The surface we are looking at belongs to an AP endonuclease from Oscillospiraceae. It is a patch of helices and an adjoining loop, where hydrophobic side chains lie among polar and charged ones. Our binder is a nanobody, numbered sequentially along its chain rather than by an antibody scheme. Every structure and every effect on binding here is computed, not measured.

Here is the target: MSKITIKDTELDLDIYDADENERVQTAINKAKDALTGTGGQSTAGNIRDACHAVFECFNTIFGEGTDRKIFGDKCNLRDAMQAVFQLCNAVQGQRAEFEAETQQFMQKYSPNRATRRAKTEKK

And here is the starting nanobody: QVQLVETGGGLVQAGGSLRLSCAASGRFASFFAMAWFRQAPGTEREFVALIYWDGKTYYADSVKGRFVISRDNDKNMAYLQMNSLKSEDTAIYYCGATWGVLLNGYSGEEEYDYWGQGTQVTVSS

Modelled complex:
């Protein structure tokens, strides 16, 4: 399975597995709602809520206890955001790899169509 | 509420330069990705450039080598330095931002959650 690194933790992710893809989409959308939610919570409360939303996001995708592996006991918004950015980069990397594989397949079996614009997404 | 405000548009002669700014404000106005799109009359909104929180960038082929996107995470700003401008660069330029994972790629406007109102760039030949 594809390995990804979040902070200093190695995890397994394959966004082309239907269940894993659905978990990623669901978890990220839920975390996004919590990060952008309306409210008059204090600054400390907002940080805590945002961090916990990210912790749940990783536990939903990768399994219970993943948040402890990545973040330890810290509730730091900068760390949480960095982790989500690293997840985004990993997903984009897998998408780029799959598109490159597909492009090679199409060239092998349809050589007169090699001018396809399959490289619109950059790594 | 999150708000994006573009500035820096205007009229410029072909070959000239402009720098666009996008200021993000509101609770948690630090985004995973910020991007510039543009729309000329009678066309679809098209992707121009993207920058992730960690500084990694992507460009449309039509602007690669001429435009430079950057961001300042401390100020929640994104910038688009546009050089060697051509008449086909004339458009309304929109700043977009997202907290989400760009699962379907970054060039679709539907991947971005927040948009500014746009700033007009006009390149005279």
């Amino acid at each position: 399975m594809s390995k990804i690194t979040i902070k200093d933790t190695e995890l397994d992710l394959d966004i082309y597995d239907a269940d894993e893809n659905e978990r990623v989409q669901t978890a990220i959308n839920k975390a996004k709602d919590a990060l952008t939610g309306t409210g008059g919570q204090s600054t400390a409360g907002n940080i805590r809520d945002a961090c916990h939303a990210v912790f749940e996001c990783f536990n939903t995708i990768f399994g219970e206890g993943t948040d402890r592996k990545i973040f330890g006991d810290k509730c730091n918004l900068r760390d949480a955001m960095q982790a989500v950015f690293q997840l985004c980069n990993a997903v984009q990397g897998q998408r780029a790899e799959f598109e490159a594989e597909t492009q090679q397949f199409m060239q092998k079996y349809s050589p007169n169509r090699a001018t396809r614009r399959a490289k619109t997404e950059k790594k | 509420q999150v708000q994006l405000v573009e500035t820096g548009g205007g009229l410029v002669q072909a070959g000239g330069s402009l720098r666009l700014s996008c200021a993000a404000s509101g609770r948690f106005a630090s985004f995973f990705a910020m991007a510039w799109f543009r729309q000329a009359p009678g066309t679809e909104r098209e992707f121009v450039a993207l920058i992730y929180w960690d500084g990694k960038t992507y460009y449309a082929d039509s602007v690669k080598g001429r435009f430079v996107i950057s961001r300042d995470n401390d100020k929640n700003m994104a910038y688009l330095q546009m050089n060697s401008l051509k008449s086909e660069d004339t458009a309304i330029y929109y700043c977009g931002a997202t907290w989400g994972v760009l699962l379907n790629g970054y060039s679709g406007e539907e991947e971005y959650d927040y948009w500014g109102q746009g700033t007009q760039v006009t390149v005279s030949s």

## Round 1: V101G

We begin with the binder's Val101, in CDR3. The starting design has no reliable pose, so we cannot say what it touches. If I had to sum up the prediction for V101G, it'd be far better. A pose emerges, with Gly101 just grazing the target's Lys32 and Cys88. Perhaps losing the branched side chain lets the loop bend or sit closer. This becomes the current lead.

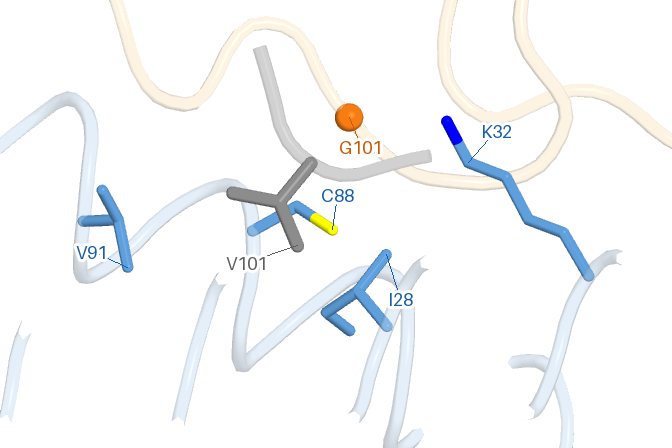
V101G near the target's Ile28, Lys32, Cys88 and Val91, with the old side chain gray, the new one orange and target residues blue. Here and below, any dashes link polar atoms that lie close in one sampled model; only those that persist from model to model count as bonds in the text.

## Round 2: G105F

Gly105, also in CDR3, brushes the target's Gln92 and Arg95. The predicted effect of G105F on binding is negative. The new ring packs against the target's Arg95 and Lys123, but the binder's Leu102 loses its backbone hydrogen bond to Gln92. The added packing apparently fails to pay for a shifted loop.

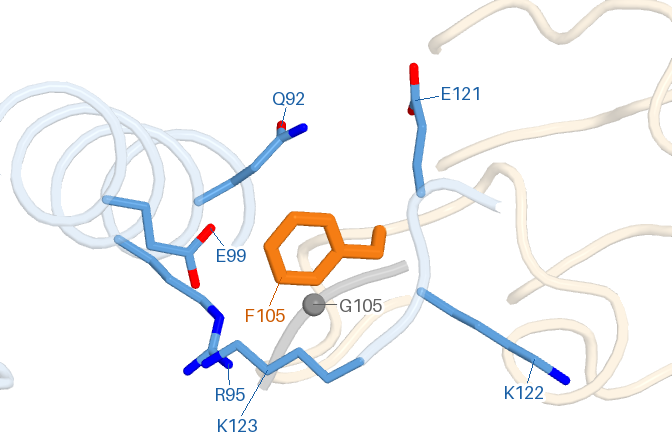
G105F with the target's Gln92, Arg95 and Lys123.

## Round 3: G105Q

Now the same lightly touching glycine becomes glutamine. By the model's reckoning, G105Q is a weaker binder than the current lead. Gln105 finds no lasting partner, and although its neighbours gain contacts, the Leu102 hydrogen bond goes again. That suggests the loop favors glycine's backbone freedom.

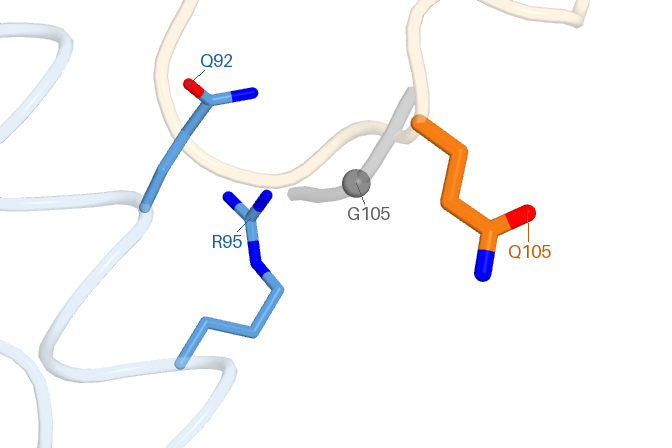
G105Q with the target's Gln92 and Arg95.

## Round 4: Y52G

In CDR2, Tyr52 makes only glancing contact with the target's Gln92. For binding, Y52G is predicted to be detrimental. Glycine holds no steady contact, and the binder's Trp53 stops packing on the target's Asn89. The tyrosine may help position its neighbour.

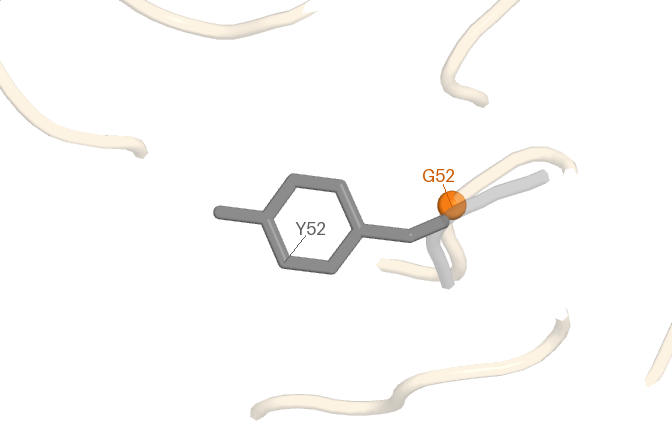
Y52G, with the old binder laid onto the new pose and no target residue close enough to draw.

## Round 5: G105R

Back at Gly105, beside the target's Gln92 and Arg95, we try arginine. It would seem that G105R leaves predicted affinity lower. The arginine only skims Gln92, and the Leu102 hydrogen bond is lost once more. Aromatic, polar and charged replacements all do this, which points to loop shape more than any particular chemistry.

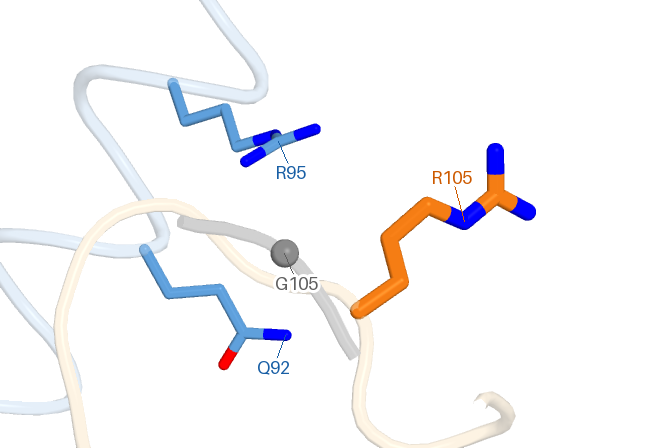
G105R with the target's Gln92 and Arg95.

## Round 6: D113E

Asp113, in CDR3, packs against the target's Lys32 and forms a salt bridge with it. Swap in D113E and the modelled binder ends up weaker. The salt bridge survives, but the packing goes, as does Leu102's hydrogen bond. Glutamate's extra carbon probably nudges the loop, even with the charge preserved.

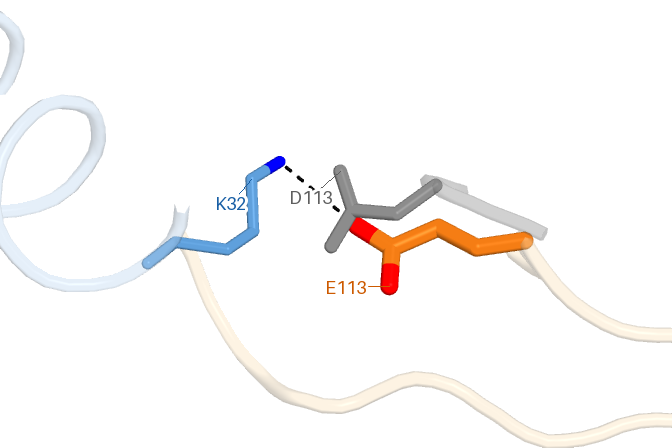
D113E with the target's Lys32.

## Round 7: W99G and G100S

In CDR3, Trp99 packs on the target's Lys32, Leu35, Met81 and Val84, while Gly100's backbone hydrogen-bonds to Lys32. If I had to sum up the prediction for W99G with G100S, it'd be far worse. No dependable pose remains. Removing a large hydrophobic group could explain that, as could restricting the backbone next door; we cannot separate them.

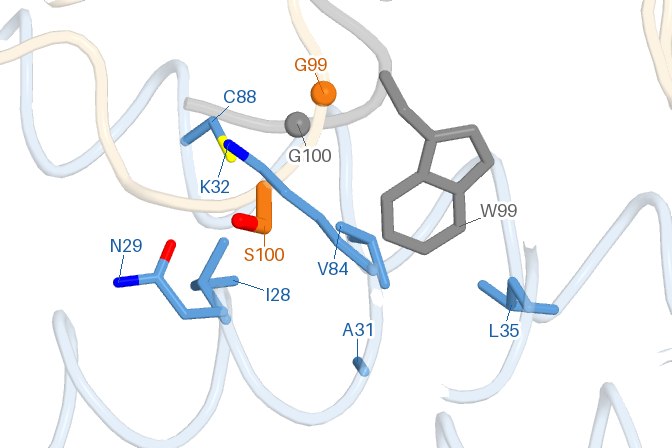
W99G and G100S laid onto the earlier pose, near the target's Lys32, Leu35 and Val84.

## Round 8: S107D

Ser107, in CDR3, has no steady contact with the target. The computed effect of S107D on binding is about neutral. Aspartate finds no partner either, so its charge presumably has little to act on. We keep the serine.

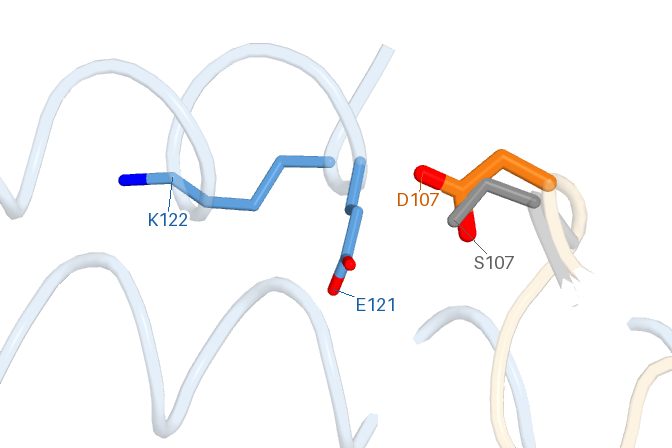
S107D with the target's Glu121 and Lys122.

## Round 9: G26Q and W99F

Gly26, in CDR1, has no lasting target contact, while Trp99 rests on the target's Lys32, Leu35, Met81 and Val84. By the model's reckoning, G26Q with W99F is a stronger binder than the current lead. Gln26 grazes the target's Leu35, Thr36 and Gly40, and Phe99 packs on Leu35 and Thr36. The binder's Val2 gains Thr36 and its Phe28 gains Leu35 and Gly37, while its Arg27 lets go of Gly40 and Gln41, and its Phe32 of Asn89.

The binder seems to settle differently around this hydrophobic patch, though neither replacement can claim the credit alone. Both join V101G in the current lead.

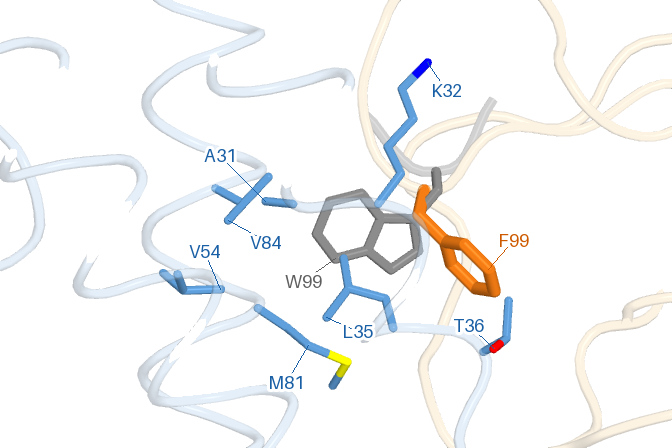
W99F with the target's Lys32, Leu35, Thr36, Met81 and Val84.

## Round 10: G105F

In this lead, Gly105 lightly touches the target's Arg95, and we try phenylalanine again. For binding, G105F is predicted to be strongly detrimental. This time there is no convincing pose, consistent with a loop that depends on glycine here.

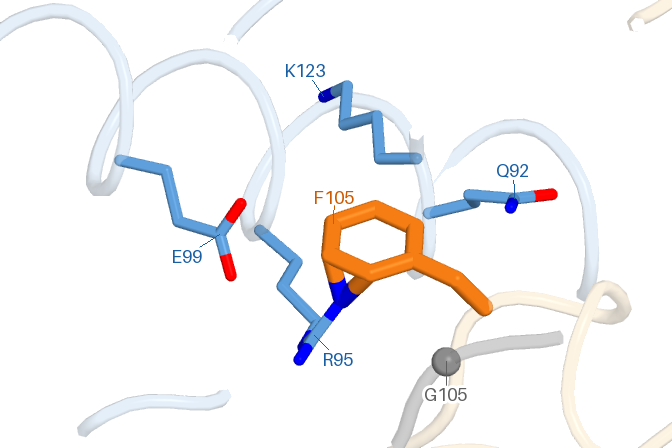
G105F with the target's Gln92, Arg95, Glu99 and Lys123.

## Round 11: S30A

Ser30, in CDR1, brushes the target's Met81 and Phe85. It would seem that S30A leaves predicted affinity much lower. Alanine still brushes Phe85, but the binder's Val2 loses Thr36, and its Phe28 loses Leu35 and Gly37. The hydroxyl may help shape CDR1; its own faint contacts don't explain so large a drop.

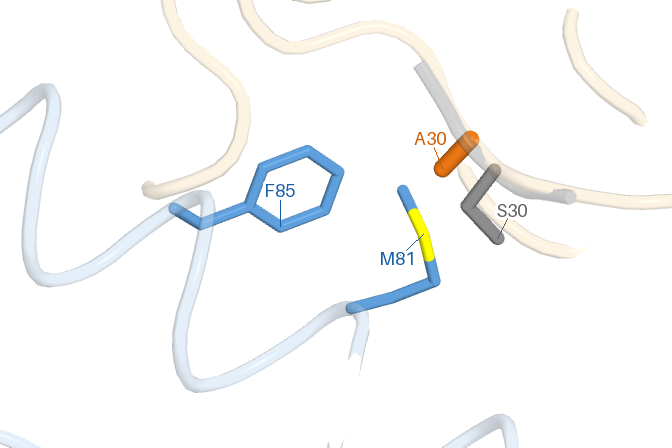
S30A with the target's Met81 and Phe85.

## Round 12: T57W and G105F

Thr57, in CDR2, has no steady target contact, and Gly105 grazes the target's Arg95. Swap in T57W with G105F and the modelled binder ends up far weaker. It has no reliable pose. G105F did that alone, so we learn only that the tryptophan does not rescue it.

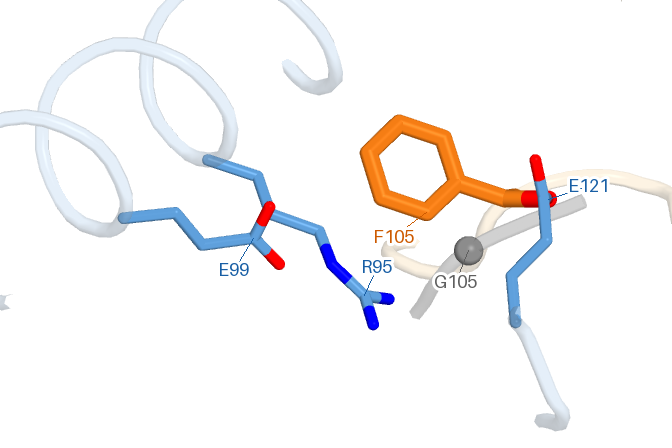
G105F with the target's Arg95, Glu99 and Glu121.

## Round 13: N104G

Asn104, in CDR3, hydrogen-bonds to the target's Gln25. If I had to sum up the prediction for N104G, it'd be much worse. Glycine merely skims the target's Gln92 and Arg95. The bond to Gln25 is gone, along with Leu103's packing there and Leu102's bond to Gln92. The amide likely pins this whole stretch of the binder.

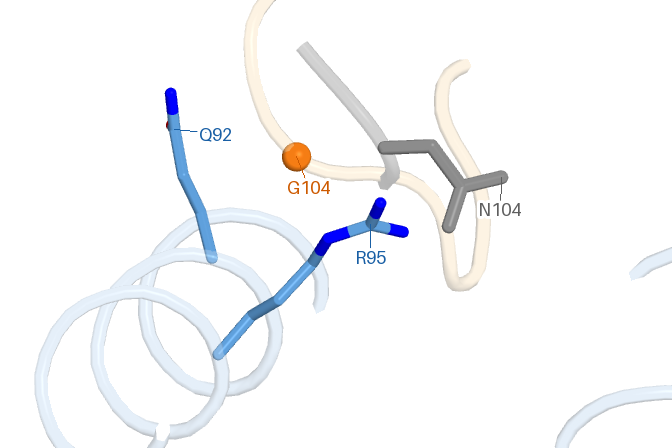
N104G near the target's Gln92 and Arg95, with the old binder laid onto the new pose.

## Round 14: G105F and G108R

Both glycines are in CDR3: Gly105 brushes the target's Arg95, and Gly108 has no lasting contact. The predicted effect of G105F with G108R is strongly negative. Again no trustworthy pose appears. G105F could account for that, leaving the arginine's role unknown.

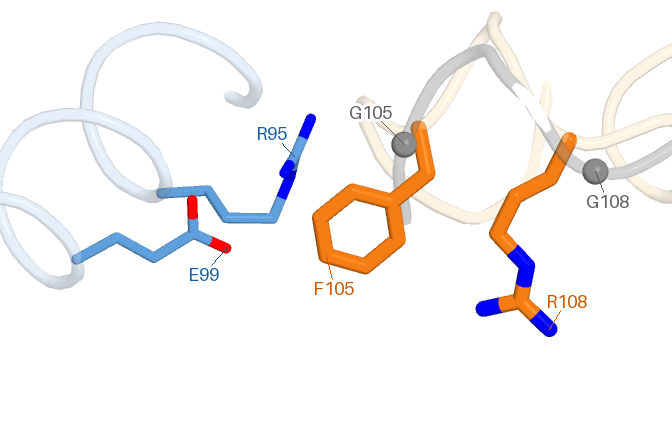
G105F and G108R laid onto the earlier pose, near the target's Arg95 and Glu99.

## Round 15: L103Y

Leu103, in CDR3, nestles against the target's Gln25, Ile28, Cys88 and Val91. By the model's reckoning, L103Y is a far weaker binder than the current lead. Tyrosine keeps only Val91 and adds a backbone hydrogen bond to the target's Arg95, while the binder's Asn104 loses its bond to Gln25. The long, flat ring probably cannot fit where leucine does.

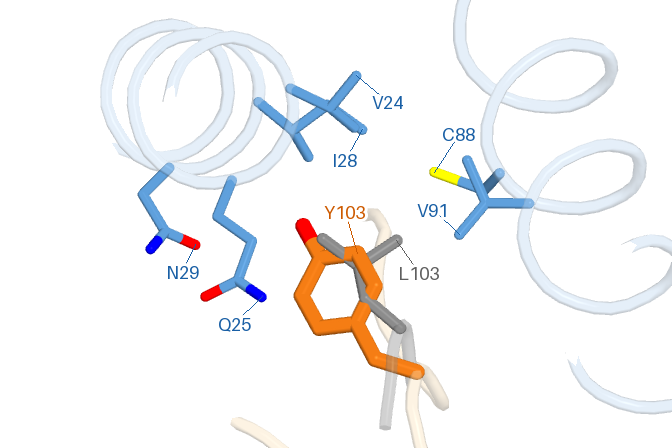
L103Y with the target's Gln25, Ile28, Cys88 and Val91.

## Round 16: F32N and G108R

The binder's Phe32, in CDR1, packs on the target's Phe85, Cys88 and Gln92; Gly108 has no steady partner. For binding, F32N with G108R is predicted to be highly detrimental. Asn32 keeps Phe85 and hydrogen-bonds to the target's Asn89, but gives up Cys88 and Gln92, and Arg108 holds nothing steadily. The binder's Val2 and Phe28 lose packing too. Losing the ring is a plausible cause, though neither replacement is tested alone.

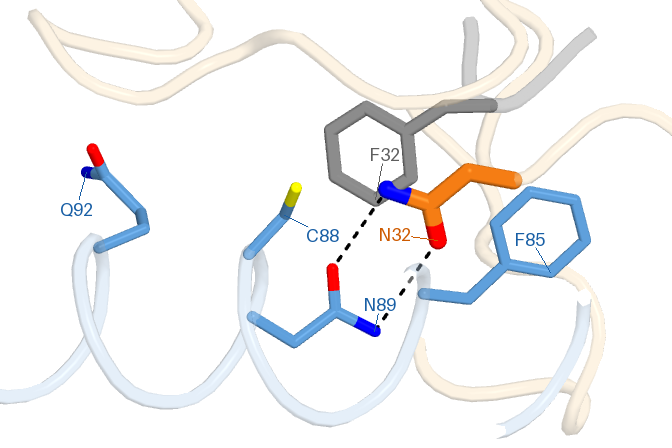
F32N with the target's Phe85, Cys88, Asn89 and Gln92.

## Round 17: L102F

Leu102, in CDR3, hydrogen-bonds through its backbone to the target's Gln92. It would seem that L102F leaves predicted affinity far lower. No reliable pose survives. Phenylalanine has the same backbone, so its bulk may upset the loop, but the contacts cannot tell us.

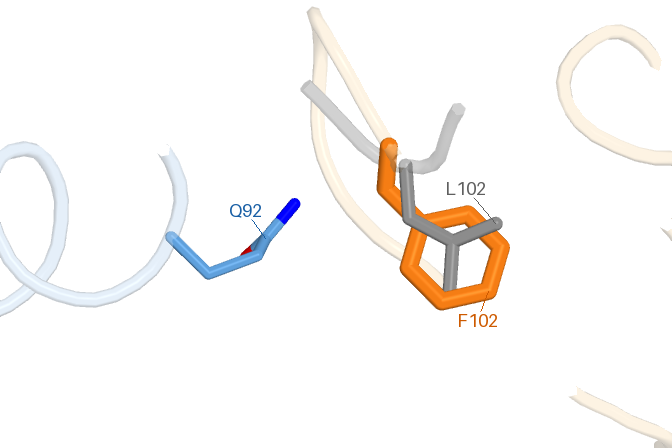
L102F with the target's Gln92.

## Round 18: F99M

Phe99, in CDR3, packs on the target's Leu35 and Thr36. Swap in F99M and the modelled binder ends up much weaker. Methionine touches the same residues, yet the binder's Val2 loses Thr36, its Phe28 loses Ile47, and its Ala29 loses Leu35. A rigid ring may brace the surrounding interface in a way a flexible chain cannot.

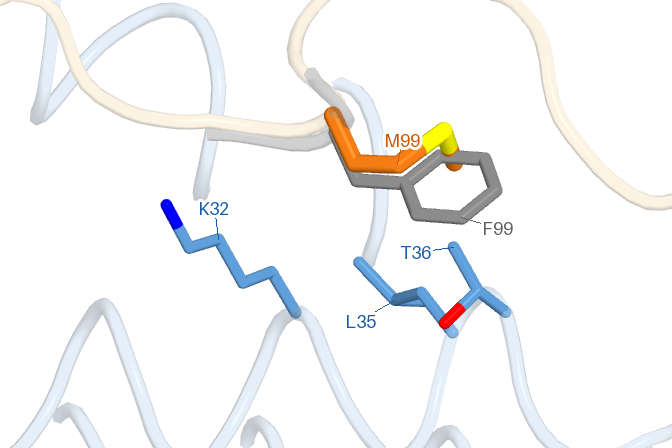
F99M with the target's Lys32, Leu35 and Thr36.

## What this target wants

The best design carries G26Q, W99F and V101G. It is predicted to bind far better than the start, with moderate confidence in its interface.

Here is its sequence: QVQLVETGGGLVQAGGSLRLSCAASQRFASFFAMAWFRQAPGTEREFVALIYWDGKTYYADSVKGRFVISRDNDKNMAYLQMNSLKSEDTAIYYCGATFGGLLNGYSGEEEYDYWGQGTQVTVSS

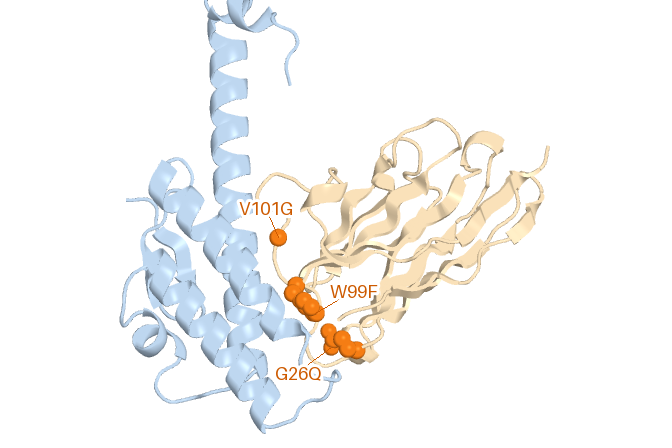
The whole final complex, target pale blue and binder pale orange, with side chains that differ from the start as orange spheres.

The predictions favor hydrophobic cover around the target's Leu35 and Thr36. There the binder has an aromatic ring at 99, alongside Val2, Ala29 and Phe28, which also reaches across the target's loop to Ile47 and Leu77. The binder's Phe32, Tyr52 and Trp53 cover the target's helix from Phe85 to Gln92, and leucine at 103 suits the target's Ile28, Cys88 and Val91.

They also favor precisely placed polar links: Asn104 to the target's Gln25, the Leu102 backbone to its Gln92, and both Asp113 and the Gly100 backbone to its Lys32. Keep the binder's glycines at 101 and 105 and its serine at 30. Avoid aromatic bulk at 102 and 103, a longer acid at 113, and methionine at 99. In these models, a new contact seldom makes up for disturbing the ones around it.